Client: The target is the bacterial CdiA-CT RNAse A domain-containing protein, from Actinomycetota; the sequence may be only one domain of it.

Target sequence: MAHKFTLNQQPAQTRKAHMGGGTGGGYSSQSSNLSSNIKDLATKYPLNSEGKFGKPGVGKSTQQVPSKDPLATGKEFFKKLSVGGKTKDLANGKGKITTFPDKSTIVFRPVSTSDGSPAMSVIVKGPSGLDYKIHFVKEVG

Starting nanobody, numbered sequentially from its first residue: EVQLVESGGGLVQAGESLRLSCAASGSSLIDLVIGWYRQPPGKQREGVAAIVGPDLIVYAESVKGRFAISKANAKNTVYLQMNSLRPEDTAVYYCKVRSYGVDYWGQGTQVTVSS

Structure prediction before any mutation:
């Protein structure tokens, strides 16, 4: 049986108002847009207990996201995760990289070198320390 | 180096509640990925509940609505409130923290639910 986790979210703005804006401690004011973008994308694509998209893949630190259209899904991920970052093309047209002020990054390669699937590297800086790859693969069935 | 100590396990009857605690030392839990995992008898360890980002909590489907993960940053402690316990919740429960790319695990605490 596959392990399935769901995001615990409230669908309406009935949450108690927090003492936000100026009262947070530590690095709360330095949160990257990538963390916020991951939260937004997680409403459609569940995260596992490590905070990663997809299910375990073949390589070390790899995940798979099955899709009827892997390239389109990979592009959706990259577009939505890149909000608020600075995007540049990789050399020789091999993909795109988005960098955030906290040095978090995402790299999207429409054709990965390992197996040809669309792939994305995700690095979230800070205490979470996320550093993994997603392969977008054709779903079966 | 992070050290984790679980407590609060024990033997309970089906339908009862338990609260597990995991006290951390050697690092603050603020902004860390923190989770509870369990290993049922004769089965592989599985994820139960985790705080995986700011305001991002995930639960295994089998415990959703019955278990609640929370943390108290002032006490550097994460909790698992387990309500409406069932015999299939019997397992060794572990807390795990990921700190800067390294996973730290507690020793585990036994939870046994009898019918």

Consultant: Every structure and every verdict on binding here comes from computation; nothing has been measured.

Client: The first variant makes two replacements in the starting nanobody, which is the parent for now: isoleucine 57 to glycine in CDR2 and tyrosine 100 to methionine in CDR3. The parent's model gives no reliable placement on the target, so I can't say what either residue touches. Does the pair make this a weaker binder?

Consultant: Yes, weaker, by prediction, so the parent stays. The variant has no trustworthy placement either, so contacts can't explain the result. Both replacements remove a bulky side chain or an aromatic ring, which may matter, but the pair can't be split into separate effects.

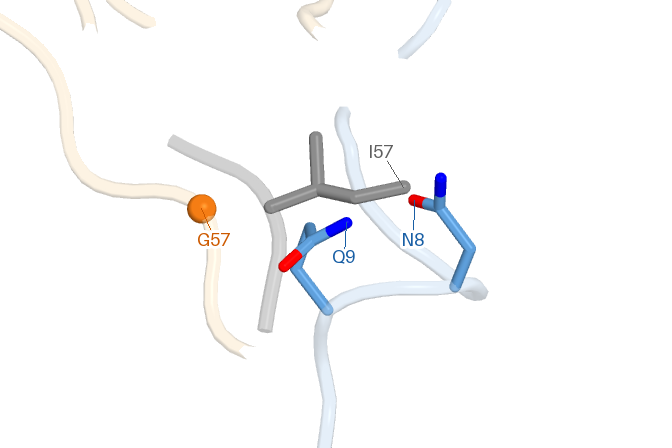
Isoleucine 57 to glycine, with the old side chain gray, the new one orange and the target's Asn8 and Gln9 blue. In every panel, a dashed line is a polar contact in that particular model; some don't hold up in repeat predictions, and the text doesn't count them.

Client: Next, on the same parent, valine 52 to alanine in CDR2 together with arginine 98 to isoleucine in CDR3. The old contacts are again uncertain. How does this variant compare with the parent?

Consultant: It probably underperforms the parent, which is kept. The new contacts are as uncertain as the old. One replacement trims a small hydrophobic side chain and the other removes a positive charge; either, or both, could be responsible.

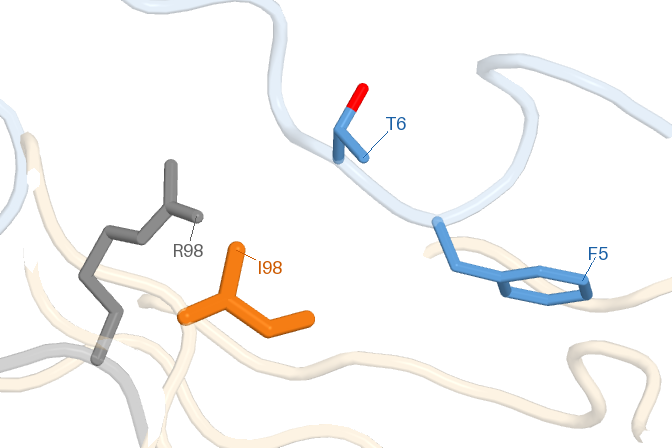
Arginine 98 to isoleucine, the old binder laid onto the new pose, with the target's Phe5 and Thr6 drawn.

Client: I'm deciding whether to order the leucine 56 to alanine variant. This is a single replacement in CDR2, and the parent's model still doesn't show dependably what Leu56 meets. Does it bind better or worse than the parent?

Consultant: Worse; binding is predicted to drop, and Leu56 stays. No dependable contacts appear afterwards either. Alanine is much shorter, so lost reach is a plausible reason, though only a tentative one.

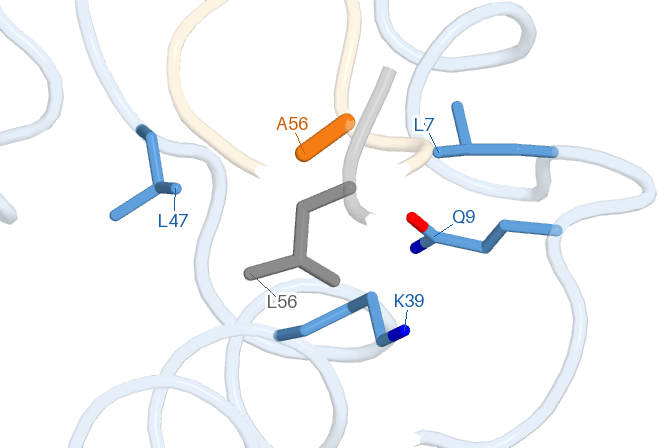
Leucine 56 to alanine, with the target's Leu7, Gln9, Lys39 and Leu47 drawn.

Client: Back to position 57, alone this time: isoleucine 57 to histidine, with the old contacts still unresolved. True or false: this variant binds the target less tightly than the parent does?

Consultant: False; binding is predicted to be roughly equal. The parent is unchanged. The model doesn't place His57 reliably, but swapping a greasy side chain for a polar ring seems to be tolerated here.

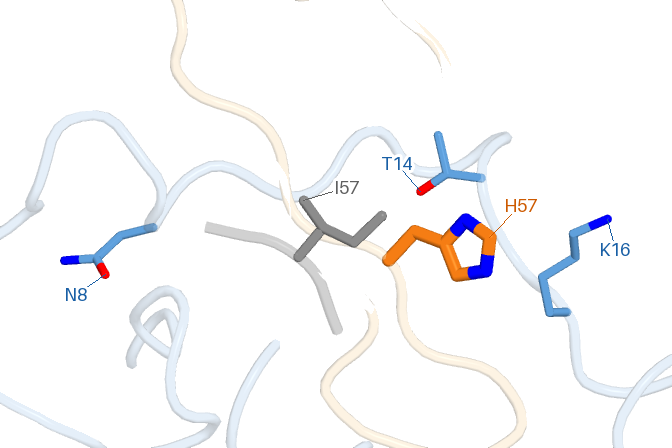
Isoleucine 57 to histidine, with the target's Asn8, Thr14 and Lys16 drawn.

Client: Now glycine 53 to leucine, also in CDR2. Gly53 has no side chain to offer, and its surroundings in the parent are uncertain. Is the effect on interface affinity enhancing, neutral or detrimental?

Consultant: Enhancing, according to the prediction, so the nanobody with Leu53 becomes the parent. Leu53 now lies against Ser35, Ile38 and Lys39 of a target helix. The likely gain is hydrophobic surface where there was none, set against Ile38 and the carbon chain of Lys39.

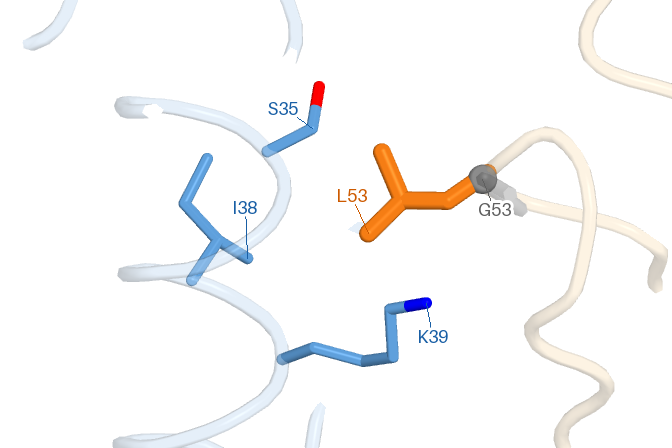
Glycine 53 to leucine, with the target's Ser35, Ile38 and Lys39 drawn.

Client: Moving to CDR3, serine 99 to tyrosine. In the parent, Ser99 only grazes the target's Pro127. Does the replacement make this a weaker binder?

Consultant: No, a stronger one, by prediction, and Tyr99 is carried forward. Its side chain rests firmly on Pro127, and aromatic rings generally pair well with proline. The nanobody also shifts on the target. The backbones of Val33 and Arg98 gain hydrogen bonds to the target's Ser128, and Arg98 is no longer close to the like-charged Lys52. In exchange, Asp31 loses its contact with Pro127, and Tyr100 loses its contact with Gly126.

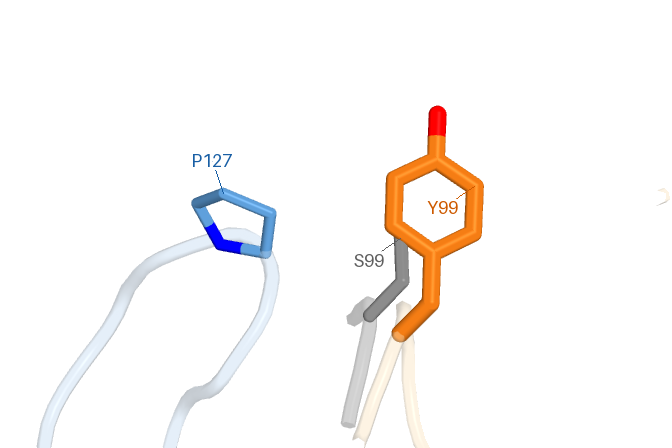
Serine 99 to tyrosine, the old binder laid onto the new pose, with the target's Pro127 drawn.

Client: In CDR1, leucine 32 to valine. Leu32 also sits against Pro127. How does this variant compare with the parent?

Consultant: It probably underperforms the parent, so Leu32 stays. Val32, one carbon shorter, makes only slight contact with Pro127, and that lost reach is the likely root. The pose shifts too: the backbone hydrogen bonds from Val33 and Arg98 to Ser128 disappear, as does the Arg98 side chain's bond to the backbone of Glu50. Arg98 ends up near the target's Lys52 again, positive beside positive. New contacts from Val33 to Glu50 and from Tyr100 to Gly126 don't appear to compensate.

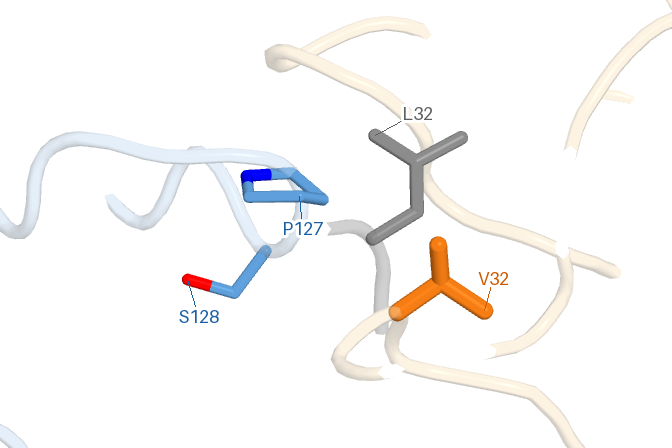
Leucine 32 to valine, with the target's Pro127 and Ser128 drawn.

Client: I'm deciding whether to order a double variant: proline 54 to leucine in CDR2 with arginine 98 to histidine in CDR3. Pro54 has no lasting contact with the target. Arg98 touches Ser128, and its side chain hydrogen-bonds to the backbones of Glu50 and Ser128, while its own backbone bonds to Ser128 as well. Better or worse than the parent?

Consultant: Better; binding is predicted to improve, and both replacements go into the new parent. Leu54 settles against Ser35, Ser36 and Lys39. His98 keeps the contact and the backbone hydrogen bond to Ser128 but not arginine's side-chain bonds. Added hydrophobic contact from Leu54 is a reasonable explanation, but the pose is different and the two replacements came together, so the credit stays shared.

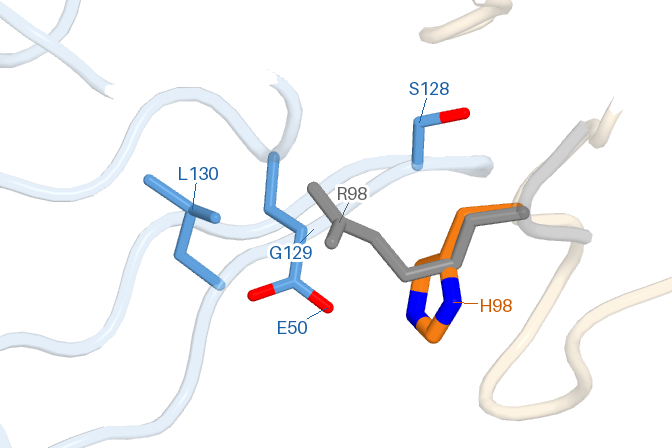
Arginine 98 to histidine, with the target's Glu50, Ser128, Gly129 and Leu130 drawn.

Client: Position 56 again, now leucine 56 to glutamine. In this parent, Leu56 lies along the target's Lys39. True or false: the variant binds less tightly than the parent does?

Consultant: False; it is predicted to bind more tightly, and Gln56 joins the parent. Gln56 stays on Lys39 and also reaches Leu7, while Leu53 gains contact with Ser128. Glutamine is about as long as leucine but polar, which probably suits a spot beside a lysine.

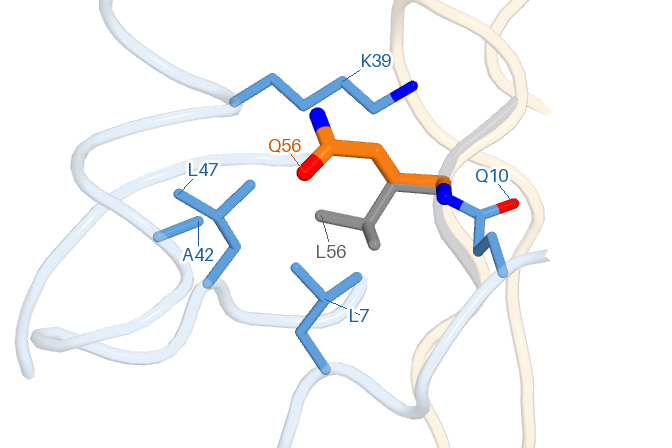
Leucine 56 to glutamine, the old binder laid onto the new pose, with the target's Leu7, Gln10, Lys39, Ala42 and Leu47 drawn.

Client: What about leucine 54 back to proline, with everything else kept? Leu54 touches Ser35, Ser36 and Lys39. Enhancing, neutral or detrimental?

Consultant: Detrimental, and by a large margin in the prediction; Leu54 stays. Pro54 still meets Ser35 and Lys39 but not Ser36. The pose shifts, and the neighboring Leu53 loses Ser128 and Leu130. Proline is smaller and more rigid, which probably costs contact here. Because this replacement stands alone, it supports Leu54 as a real contributor to the earlier double variant.

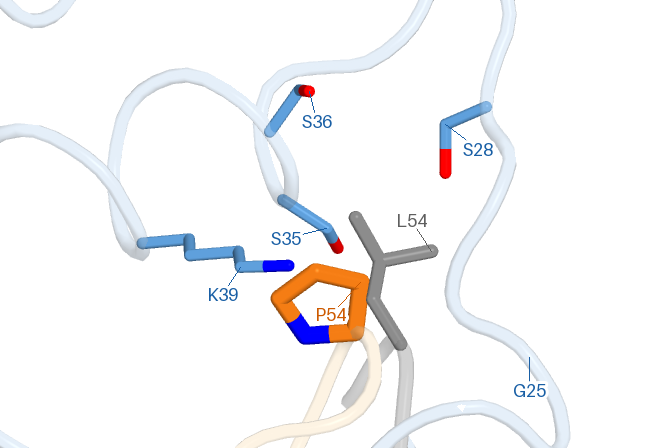
Leucine 54 to proline, the old binder laid onto the new pose, with the target's Gly25, Ser28, Ser35, Ser36 and Lys39 drawn.

Client: And leucine 54 to proline combined with tyrosine 99 to leucine? The old residues touch Ser35, Ser36 and Lys39 in the first case and Pro127 in the second. Does the pair make a weaker binder?

Consultant: Yes, far weaker, by prediction, and the parent stands. Pro54 now has no stable contact, Leu99 still covers Pro127, and Leu53 again loses Ser128 and Leu130 as the pose moves. The proline alone is already predicted to be very damaging, so this pair says little about leucine at 99.

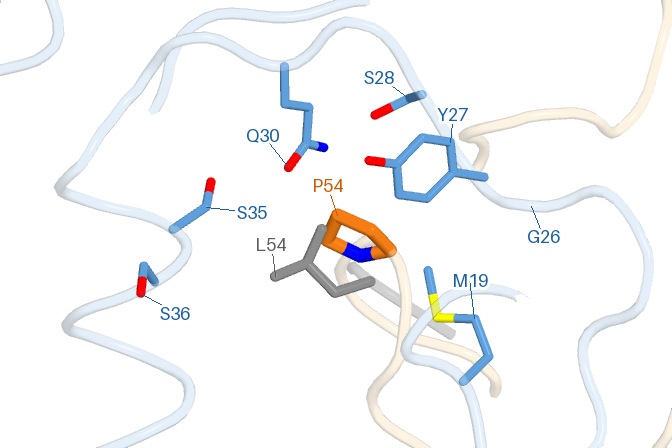
Leucine 54 to proline in the double variant, with the target's Met19, Gly26, Tyr27, Ser28, Gln30, Ser35 and Ser36 drawn.

Client: Tyrosine 100 to tryptophan, then. Tyr100 covers Pro127 and shares a backbone-to-backbone hydrogen bond with it. How does the variant compare with the parent?

Consultant: It probably matches the parent, so Tyr100 is kept. Trp100 preserves both interactions and adds contact with Gly126. One aromatic ring seems to stand in for another, with no predicted benefit from the extra size.

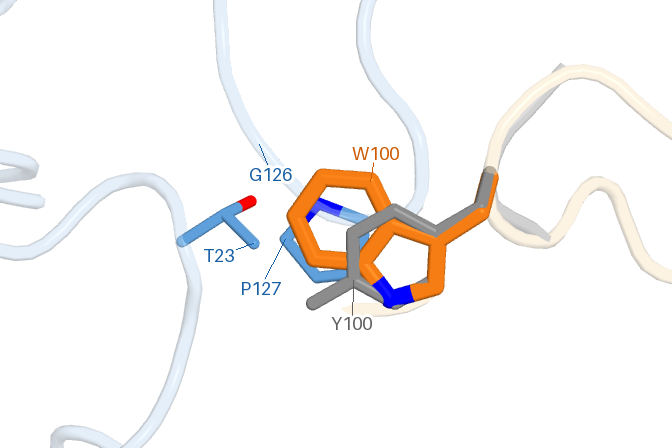
Tyrosine 100 to tryptophan, the old binder laid onto the new pose, with the target's Thr23, Gly126 and Pro127 drawn.

Client: I'm considering ordering valine 52 to threonine. Val52 sits on the target's Gly51. Better or worse than the parent?

Consultant: Worse; binding is predicted to drop sharply, and Val52 stays. Thr52 still touches Gly51, but Leu53 loses Ser128. Threonine is similar in size and more polar, so the spot may prefer a purely hydrophobic side chain. The contact changes look too small to explain the whole drop.

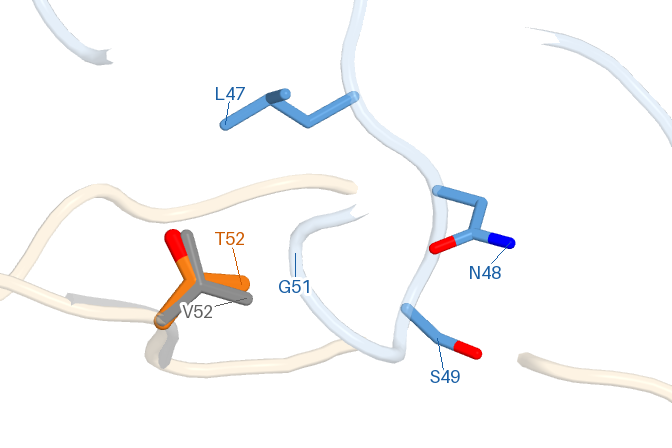
Valine 52 to threonine, the old binder laid onto the new pose, with the target's Leu47, Asn48, Ser49 and Gly51 drawn.

Client: Valine 58 to alanine: Val58 rests against Leu7 and Leu47. True or false: the variant binds less tightly than the parent does?

Consultant: True; it is predicted to bind less tightly, so Val58 stays. Ala58 only skims Leu47 and Asn48 and no longer meets Leu7. The smaller side chain probably gives up hydrophobic contact with the two leucines.

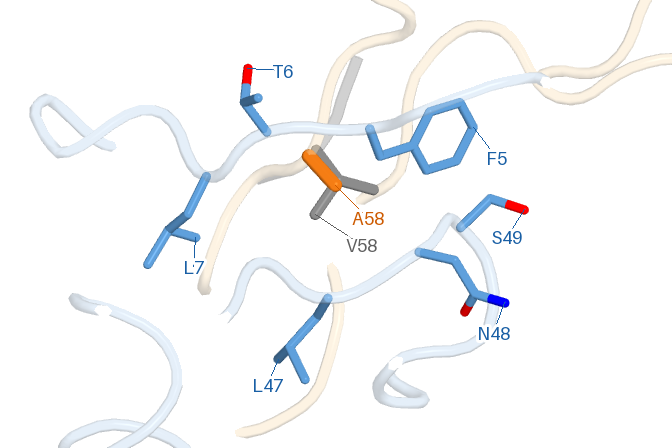
Valine 58 to alanine, with the target's Phe5, Thr6, Leu7, Leu47, Asn48 and Ser49 drawn.

Client: Tyrosine 59 to phenylalanine: Tyr59 has only light contact with Lys4, Phe5 and Thr6. How would you classify the effect?

Consultant: Neutral, by prediction, and the parent is retained. Phe59 sits against Asn8 instead. The two differ only by a hydroxyl, which therefore seems dispensable here.

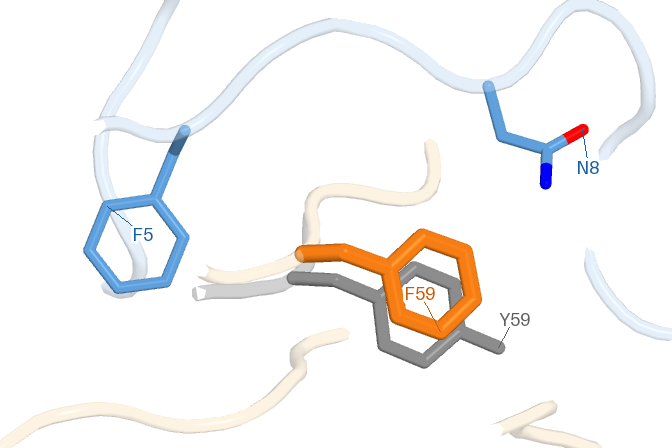
Tyrosine 59 to phenylalanine, with the target's Phe5 and Asn8 drawn.

Client: Which design ends up best?

Consultant: The one carrying Leu53, Leu54, Gln56, His98 and Tyr99. It is predicted to bind far better than the starting nanobody, and its modelled placement on the target is now a confident one.

Best design: EVQLVESGGGLVQAGESLRLSCAASGSSLIDLVIGWYRQPPGKQREGVAAIVLLDQIVYAESVKGRFAISKANAKNTVYLQMNSLRPEDTAVYYCKVHYYGVDYWGQGTQVTVSS

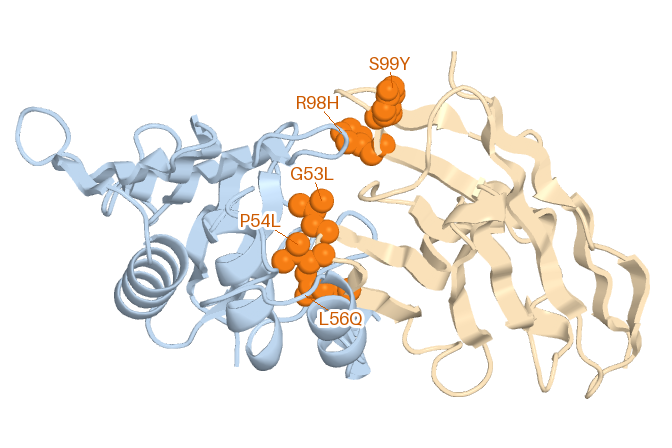
The whole final complex, target pale blue and binder pale orange, with the side chains that differ from the start shown as orange spheres.

Client: So what does this target want from a binder?

Consultant: The predictions favor a hydrophobic CDR2 with one polar position. Leu53 lies against the target's Ser128 and Leu130, and Leu54 against Ser35, Ser36 and Lys39. Position 56 wants length, and glutamine is favored over leucine beside Lys39 and Leu7. Val52 and Val58 are best left alone: threonine at 52 and alanine at 58 are both predicted to cost affinity.

Around the target's Pro127, the predictions favor Leu32 and an aromatic residue at 99. At position 100, tyrosine and tryptophan look interchangeable. His98 works in the best design, but its own share of the gain is unresolved.

Some supporting contacts were never varied: Lys96 forms a salt bridge with the target's Glu50, Tyr37 hydrogen-bonds to Ser49, and Lys64 hydrogen-bonds to Thr6. They are sensible to keep, though their value is untested.

Above all, avoid proline at 54. Avoid shortening the side chains at 32, 56 and 58, and be wary of placing positive charge near Lys52 or more negative charge near Glu50, where the binder's Asp103 already sits close.